A nanobody against a RelE/ParE family toxin

An aspartate projects from a helix in the middle of this site, with a tyrosine one turn along and an arginine one turn back. The target is a RelE/ParE family toxin from a type II toxin-antitoxin system, and the binder is a nanobody. All structures and binding effects here are computed, not measured.

Target: MIRSFANKQTKNVFLGIREKTVPDHLVTRARAKLDRINYAKELRDLNTPTGNRLERLVGVREERYSIRVSRGWRICFTWKDGDALNVDLNNHYK

Starting nanobody: QVQLVESGGGLVQAGDSLRLACAASGITISTYDMGWFRQAPGKEREYIARISGFGAYTYYADSVKGRYTISRDNAKNTAYLQMNSLKPEDTANYYCAAQSYALLKDVGFKAQYWGQGTQVTVSS

Computed backbone of the complex, before any changes:
């Protein structure tokens, strides 16, 4: 279950509140991915679909992961005890 | 004004299929979990199905699992319940319900909005 967001932009996308900085077609895809994160019981549930490209981020103390939304856009989150924390929809070129 | 309007109920024979629809107005259902409940005469209301805002999660009560399928079409602002292999014990008034994403902190279905119901009667 999602317990926290890294910023207001990501929270607003999840709640259906308009964000001008996020393209409209991306908003629908991002909400669908956030729906999957919110209902995932185990991290491995996010291996499907394979287009998620679930990866563990290195160099951080907590278990932090990302899934792909579109070219240049990812959702990053910390996974702890079945919950997603500090969920962050961002445009990183990594 | 928020309304949920069920349709598609009726009188059918055992073994038949039926599809219920729940048309929403006054809300955009893509930010709601949608659920189906039923109440048979003389019984408590039963929570039978749930679908998350984009379908990542579905729930079915054991009494309907394998026979019923919940779905949604967010573009049409409508949720559906496909009911197959109907039995006389499925006879009930069927209600759709909506739970806001802002309320997704709790276990179970905490309905914010209810439909008025549609009657399904299954004869032997």
């Amino acid at each position: 279950m999602i317990r926290s967001f890294a910023n207001k932009q990501t929270k607003n996308v999840f709640l259906g509140i308009r964000e001008k900085t996020v393209p409209d077609h991306l908003v629908t895809r991002a909400r669908a991915k956030l729906d999957r994160i919110n209902y995932a019981k185990e991290l491995r549930d996010l291996n499907t679909p394979t287009g998620n490209r679930l990866e563990r981020l290195v160099g951080v103390r907590e278990e932090r992961y990302s899934i792909r939304v579109s070219r240049g856009w990812r959702i990053c989150f910390t996974w702890k005890d079945g919950d997603a924390l500090n969920v962050d929809l961002n445009n990183h070129y990594k | 004004q928020v309304q949920l309007v069920e349709s598609g109920g009726g009188l059918v024979q055992a073994g038949d299929s039926l599809r219920l629809a729940c048309a929403a107005s006054g809300i955009t259902i893509s930010t709601y979990d949608m659920g189906w409940f039923r109440q048979a005469p003389g019984k408590e209301r039963e929570y039978i199905a749930r679908i998350s805002g984009f379908g990542a999660y579905t729930y079915y009560a054991d009494s309907v699992k394998g026979r019923y399928t919940i779905s949604r079409d967010n573009a049409k602002n409508t949720a559906y319940l496909q009911m197959n292999s109907l039995k006389p014990e499925d006879t009930a008034n069927y209600y759709c319900a909506a739970q806001s994403y802002a309320l997704l902190k709790d276990v179970g279905f905490k309905a914010q909005y209810w439909g008025q119901g549609t009657q399904v009667t299954v004869s032997s």

Numbering is sequential along each chain, not by an antibody scheme. The aspartate is target D35, flanked by R31 and Y39. The nanobody's CDR2 lies along this helix, while CDR1 touches target L15 and CDR3 reaches target F14 and D35.

1. With S to T at position 52, in CDR2, the binder is predicted to rank far below the starting design. Serine hydrogen-bonds to target D35 and rests against Y39, whereas the threonine candidate has no reliable placement. Threonine keeps a hydroxyl, so its extra methyl may crowd the site or turn that hydroxyl away.

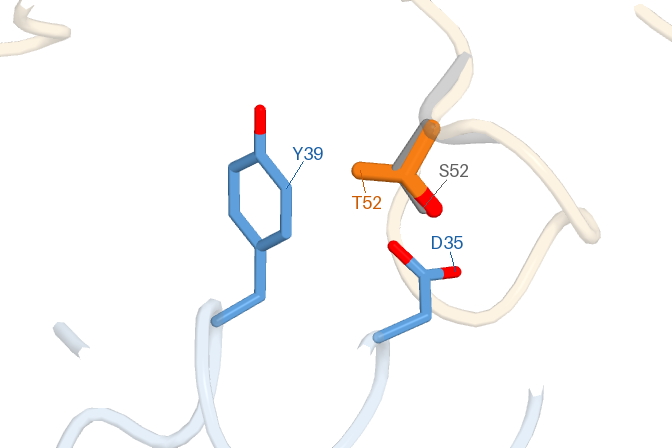
S to T at position 52, overlaid on the earlier pose, with the old side chain gray, the new one orange, and target D35 and Y39 blue. The close-ups each come from a single predicted structure, whose polar contacts are dashed; the text counts only contacts that most of the models share.

2. The Y to M swap at position 57, also in CDR2, looks like a large step backward in the model. The tyrosine lies against target Y39, and with methionine no convincing complex emerges. A flexible chain is probably a poor substitute for a flat ring here.

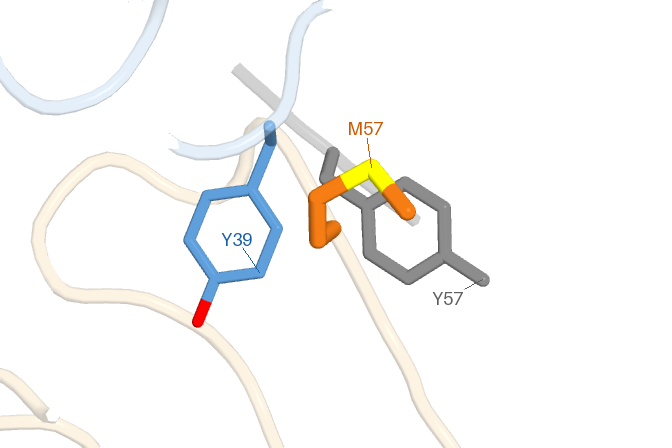
Y to M at position 57, beside target Y39.

3. Versus the working design, still the starting sequence, S to V at position 52 is predicted to give a much weaker binder. Valine cannot hydrogen-bond to target D35, and the candidate's position becomes uncertain. Like threonine, it also branches close to the backbone, where room may be short.

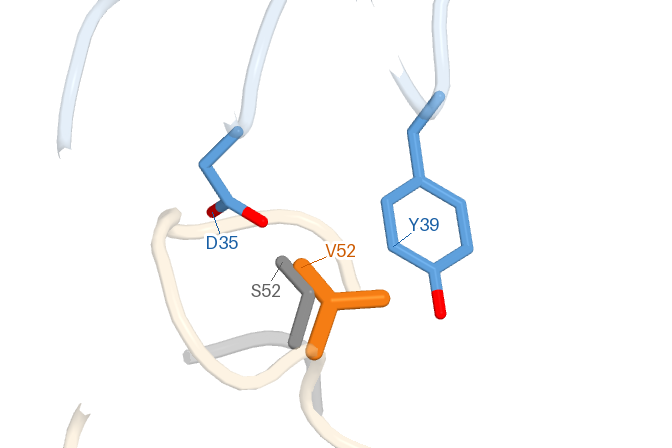
S to V at position 52, overlaid on the earlier pose, with target D35 and Y39.

4. In terms of predicted binding, T to S at position 31, in CDR1, is an improvement. Threonine simply leans on target L15, while serine hydrogen-bonds to the L15 backbone and to target R31. The backbone of binder S30 gains a bond to that arginine too. Dropping the methyl plausibly lets the loop settle where its polar groups find partners. This candidate becomes the working design.

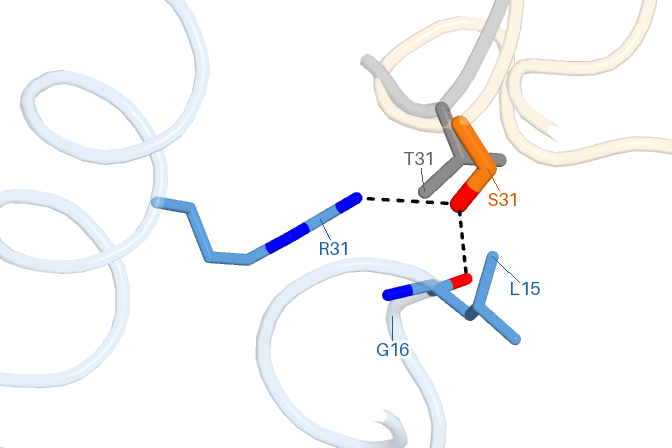
T to S at position 31, with target L15, G16 and R31.

5. With D to A at position 33, in CDR1, the binder is expected to fall far below the working design. The aspartate hydrogen-bonds to target Y39, which alanine's methyl cannot do, and the model finds no dependable pose. That bond may help hold the target ring against CDR2.

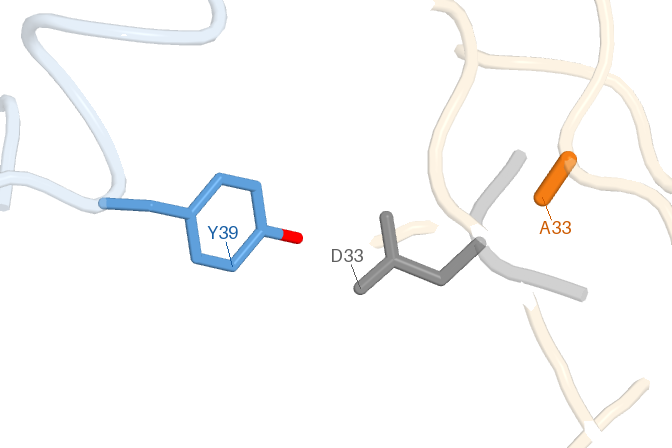
D to A at position 33, beside target Y39.

6. The S to F swap at position 52 looks like a severe predicted setback. The serine's contacts with target D35 and Y39 give way to an uncertain binding mode. Phenylalanine offers the carboxylate no hydrogen bond and is probably too large for the space.

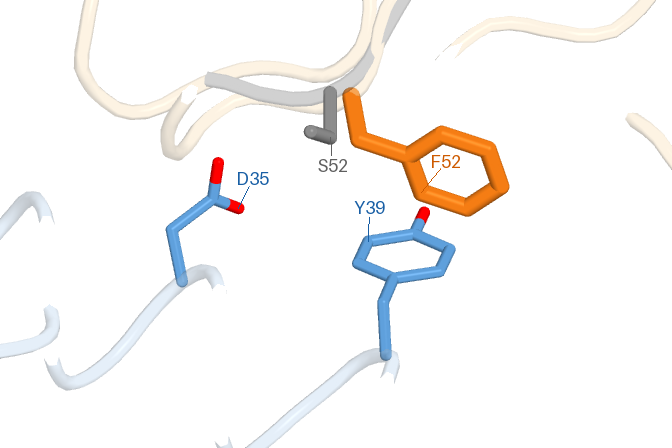
S to F at position 52, overlaid on the earlier pose, with target D35 and Y39.

7. Versus the working design, the candidate with S to A at position 52 is computed to bind far more weakly. It too cannot be placed with confidence. Alanine should fit wherever serine does, so the likely cause is loss of the hydroxyl that bonds to target D35.

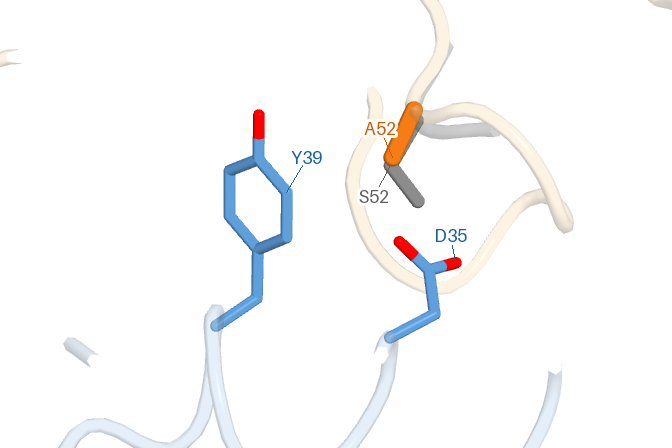
S to A at position 52, near target D35 and Y39.

8. For modelled binding, F to V at position 54, in CDR2, is a large step backward. The phenylalanine spreads over target R31, A32 and D35 while its backbone bonds to D35. The valine candidate lacks a trustworthy pose, perhaps because a short, branched side chain cannot cover that stretch of helix.

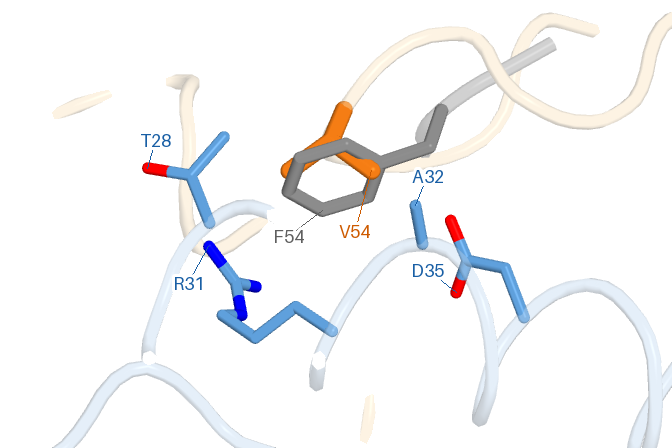
F to V at position 54, with target T28, R31, A32 and D35.

9. With S to W at position 30, in CDR1, the binder is predicted to rank far below the working design. Serine bonds to target R31 through both backbone and side chain, whereas tryptophan only lies against it. Binder S31 also loses its bond to the arginine. Binder F54 picks up contact with target T28, but that apparently cannot repay the lost polar network.

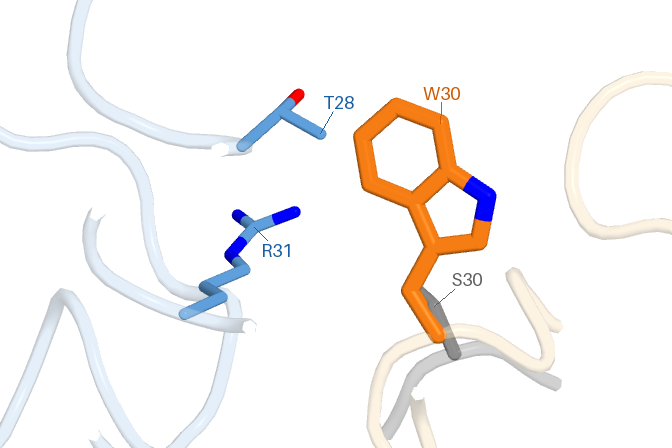
S to W at position 30, with target T28 and R31.

10. The D to L swap at position 33 looks much worse in the model. Leucine only grazes target Y39, where aspartate makes a hydrogen bond, and the backbone of binder G55 lets go of target D35. Binder F54 again reaches target T28. Taken with alanine, this suggests that the position needs a polar partner for the tyrosine.

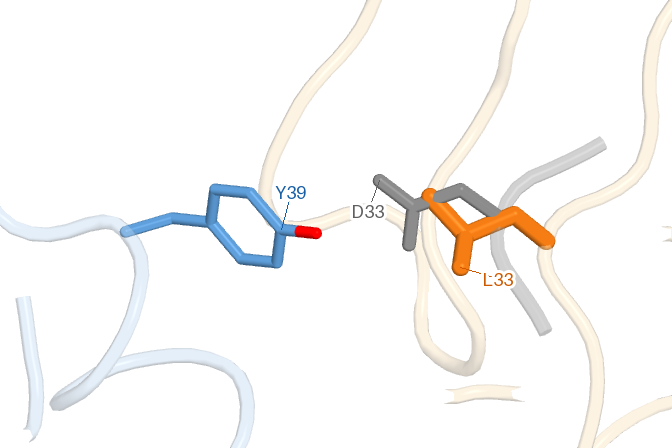
D to L at position 33, beside target Y39.

11. Against the working design, F to L at position 54 is expected to give a far weaker binder. The ring's contacts with target R31, A32 and D35 have no clear replacement, since the complex is poorly defined. Leucine is longer than valine and still falls short, so the flat aromatic face probably matters beyond simple hydrophobicity.

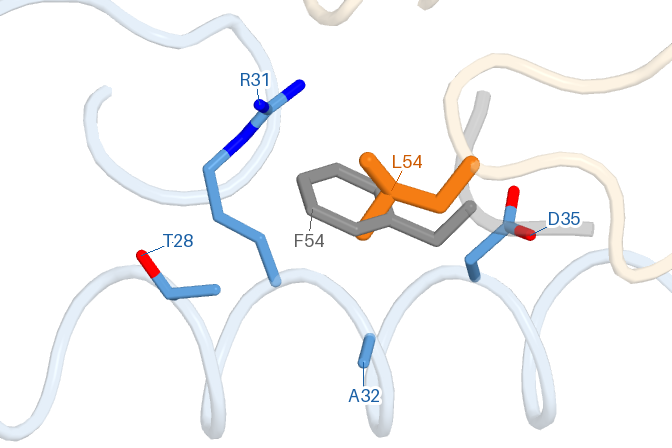
F to L at position 54, with target T28, R31, A32 and D35.

12. In terms of computed binding, S to H at position 52 is a major loss. Histidine can hydrogen-bond in principle, yet no credible arrangement replaces serine's fit against target D35 and Y39. The position seems to require small size as well as a donor.

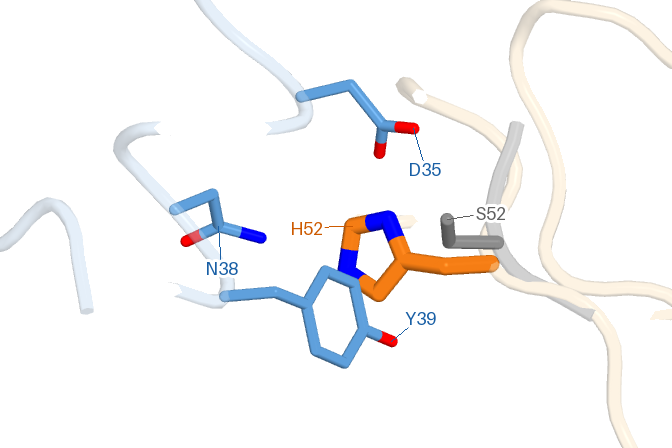
S to H at position 52, overlaid on the earlier pose, with target D35, N38 and Y39.

13. With G to S at position 53, in CDR2, the binder is predicted to rank below the working design. Either residue only brushes target D35, but binder Y101 loses its hydrogen bond to that aspartate. Glycine may allow a loop shape that serine disturbs, though the local contacts do not settle the cause.

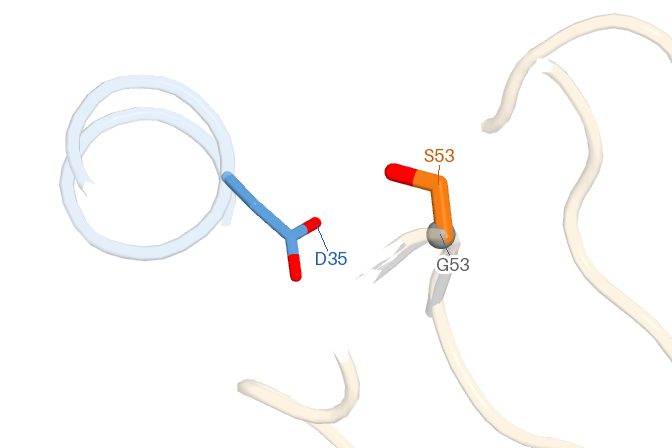
G to S at position 53, near target D35.

14. The Y to V swap at position 57 looks like a steep drop in predicted binding. Without the ring against target Y39, the model again cannot seat the nanobody reliably. Valine and methionine are both hydrophobic, so their shared result points toward a preference for an aromatic partner.

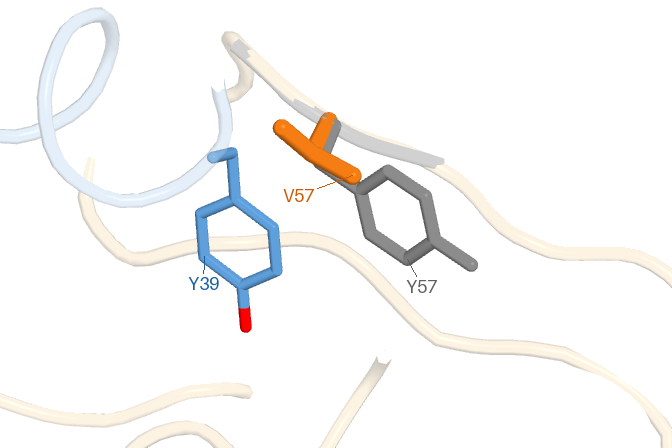
Y to V at position 57, overlaid on the earlier pose, with target Y39.

15. Versus the working design, the candidate with Y to L at position 101, in CDR3, is predicted to be the stronger binder. Leucine keeps the contact with target F14 and gives up tyrosine's hydrogen bond to D35, while binder R50 gains a bond to target Y39. A compact hydrophobe may be all F14 needs, with D35 already well served by CDR2. That also makes the lost Y101 bond a doubtful explanation for candidate 13. The swap joins S31 in the working design.

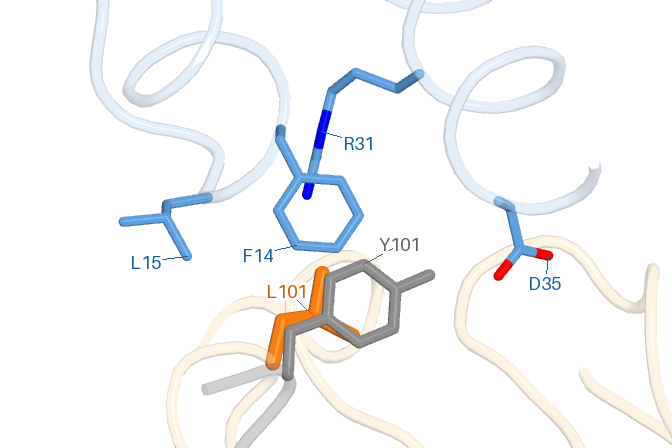
Y to L at position 101, with target F14, L15, R31 and D35.

16. For predicted binding, A to V at position 102, in CDR3, is a step backward from the working design. Valine, like alanine, hardly reaches target L15, and binder L104 gains contact with target Y39. These contacts do not explain the decline, and alanine stays.

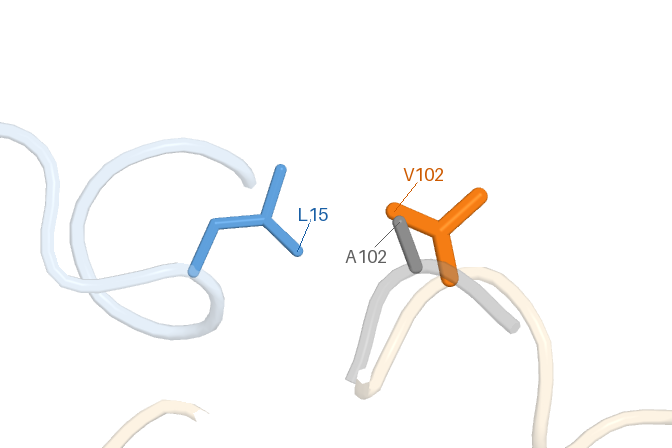
A to V at position 102, near target L15.

The best design overall is candidate 15, which carries T to S at position 31 and Y to L at position 101. It is predicted to bind far better than the starting nanobody, and its interface is modelled with confidence.

Final nanobody: QVQLVESGGGLVQAGDSLRLACAASGITISSYDMGWFRQAPGKEREYIARISGFGAYTYYADSVKGRYTISRDNAKNTAYLQMNSLKPEDTANYYCAAQSLALLKDVGFKAQYWGQGTQVTVSS

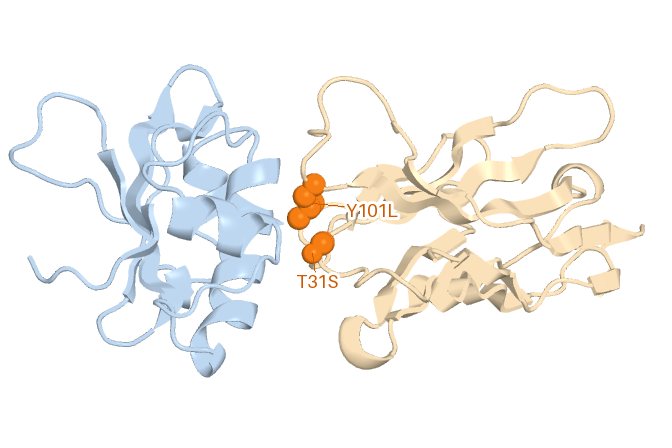
The whole final complex, with the target pale blue, the binder pale orange, and the side chains changed at positions 31 and 101 as orange spheres.

The predictions favor a binder built around target D35 and Y39. The aspartate takes hydrogen bonds from binder S52 and the backbone of F54, G55 and A56. The tyrosine bonds to binder D33 and R50, with S52, Y57 and K105 against it. Binder D33 is preferred over the nonpolar alternatives tried, even though it sits near the like charge of target D35. Position 52 wants a small, unbranched hydroxyl side chain, positions 54 and 57 do best with their aromatic rings, and position 53 prefers glycine to serine.

Around that core, the predictions favor serines at binder positions 30 and 31 to engage target R31 and the L15 backbone, and leucine at 101 against target F14. They argue against enlarging S52 or removing its hydroxyl, trading the rings at 54 and 57 for aliphatic chains, and adding hydrophobic bulk at 30 or 102.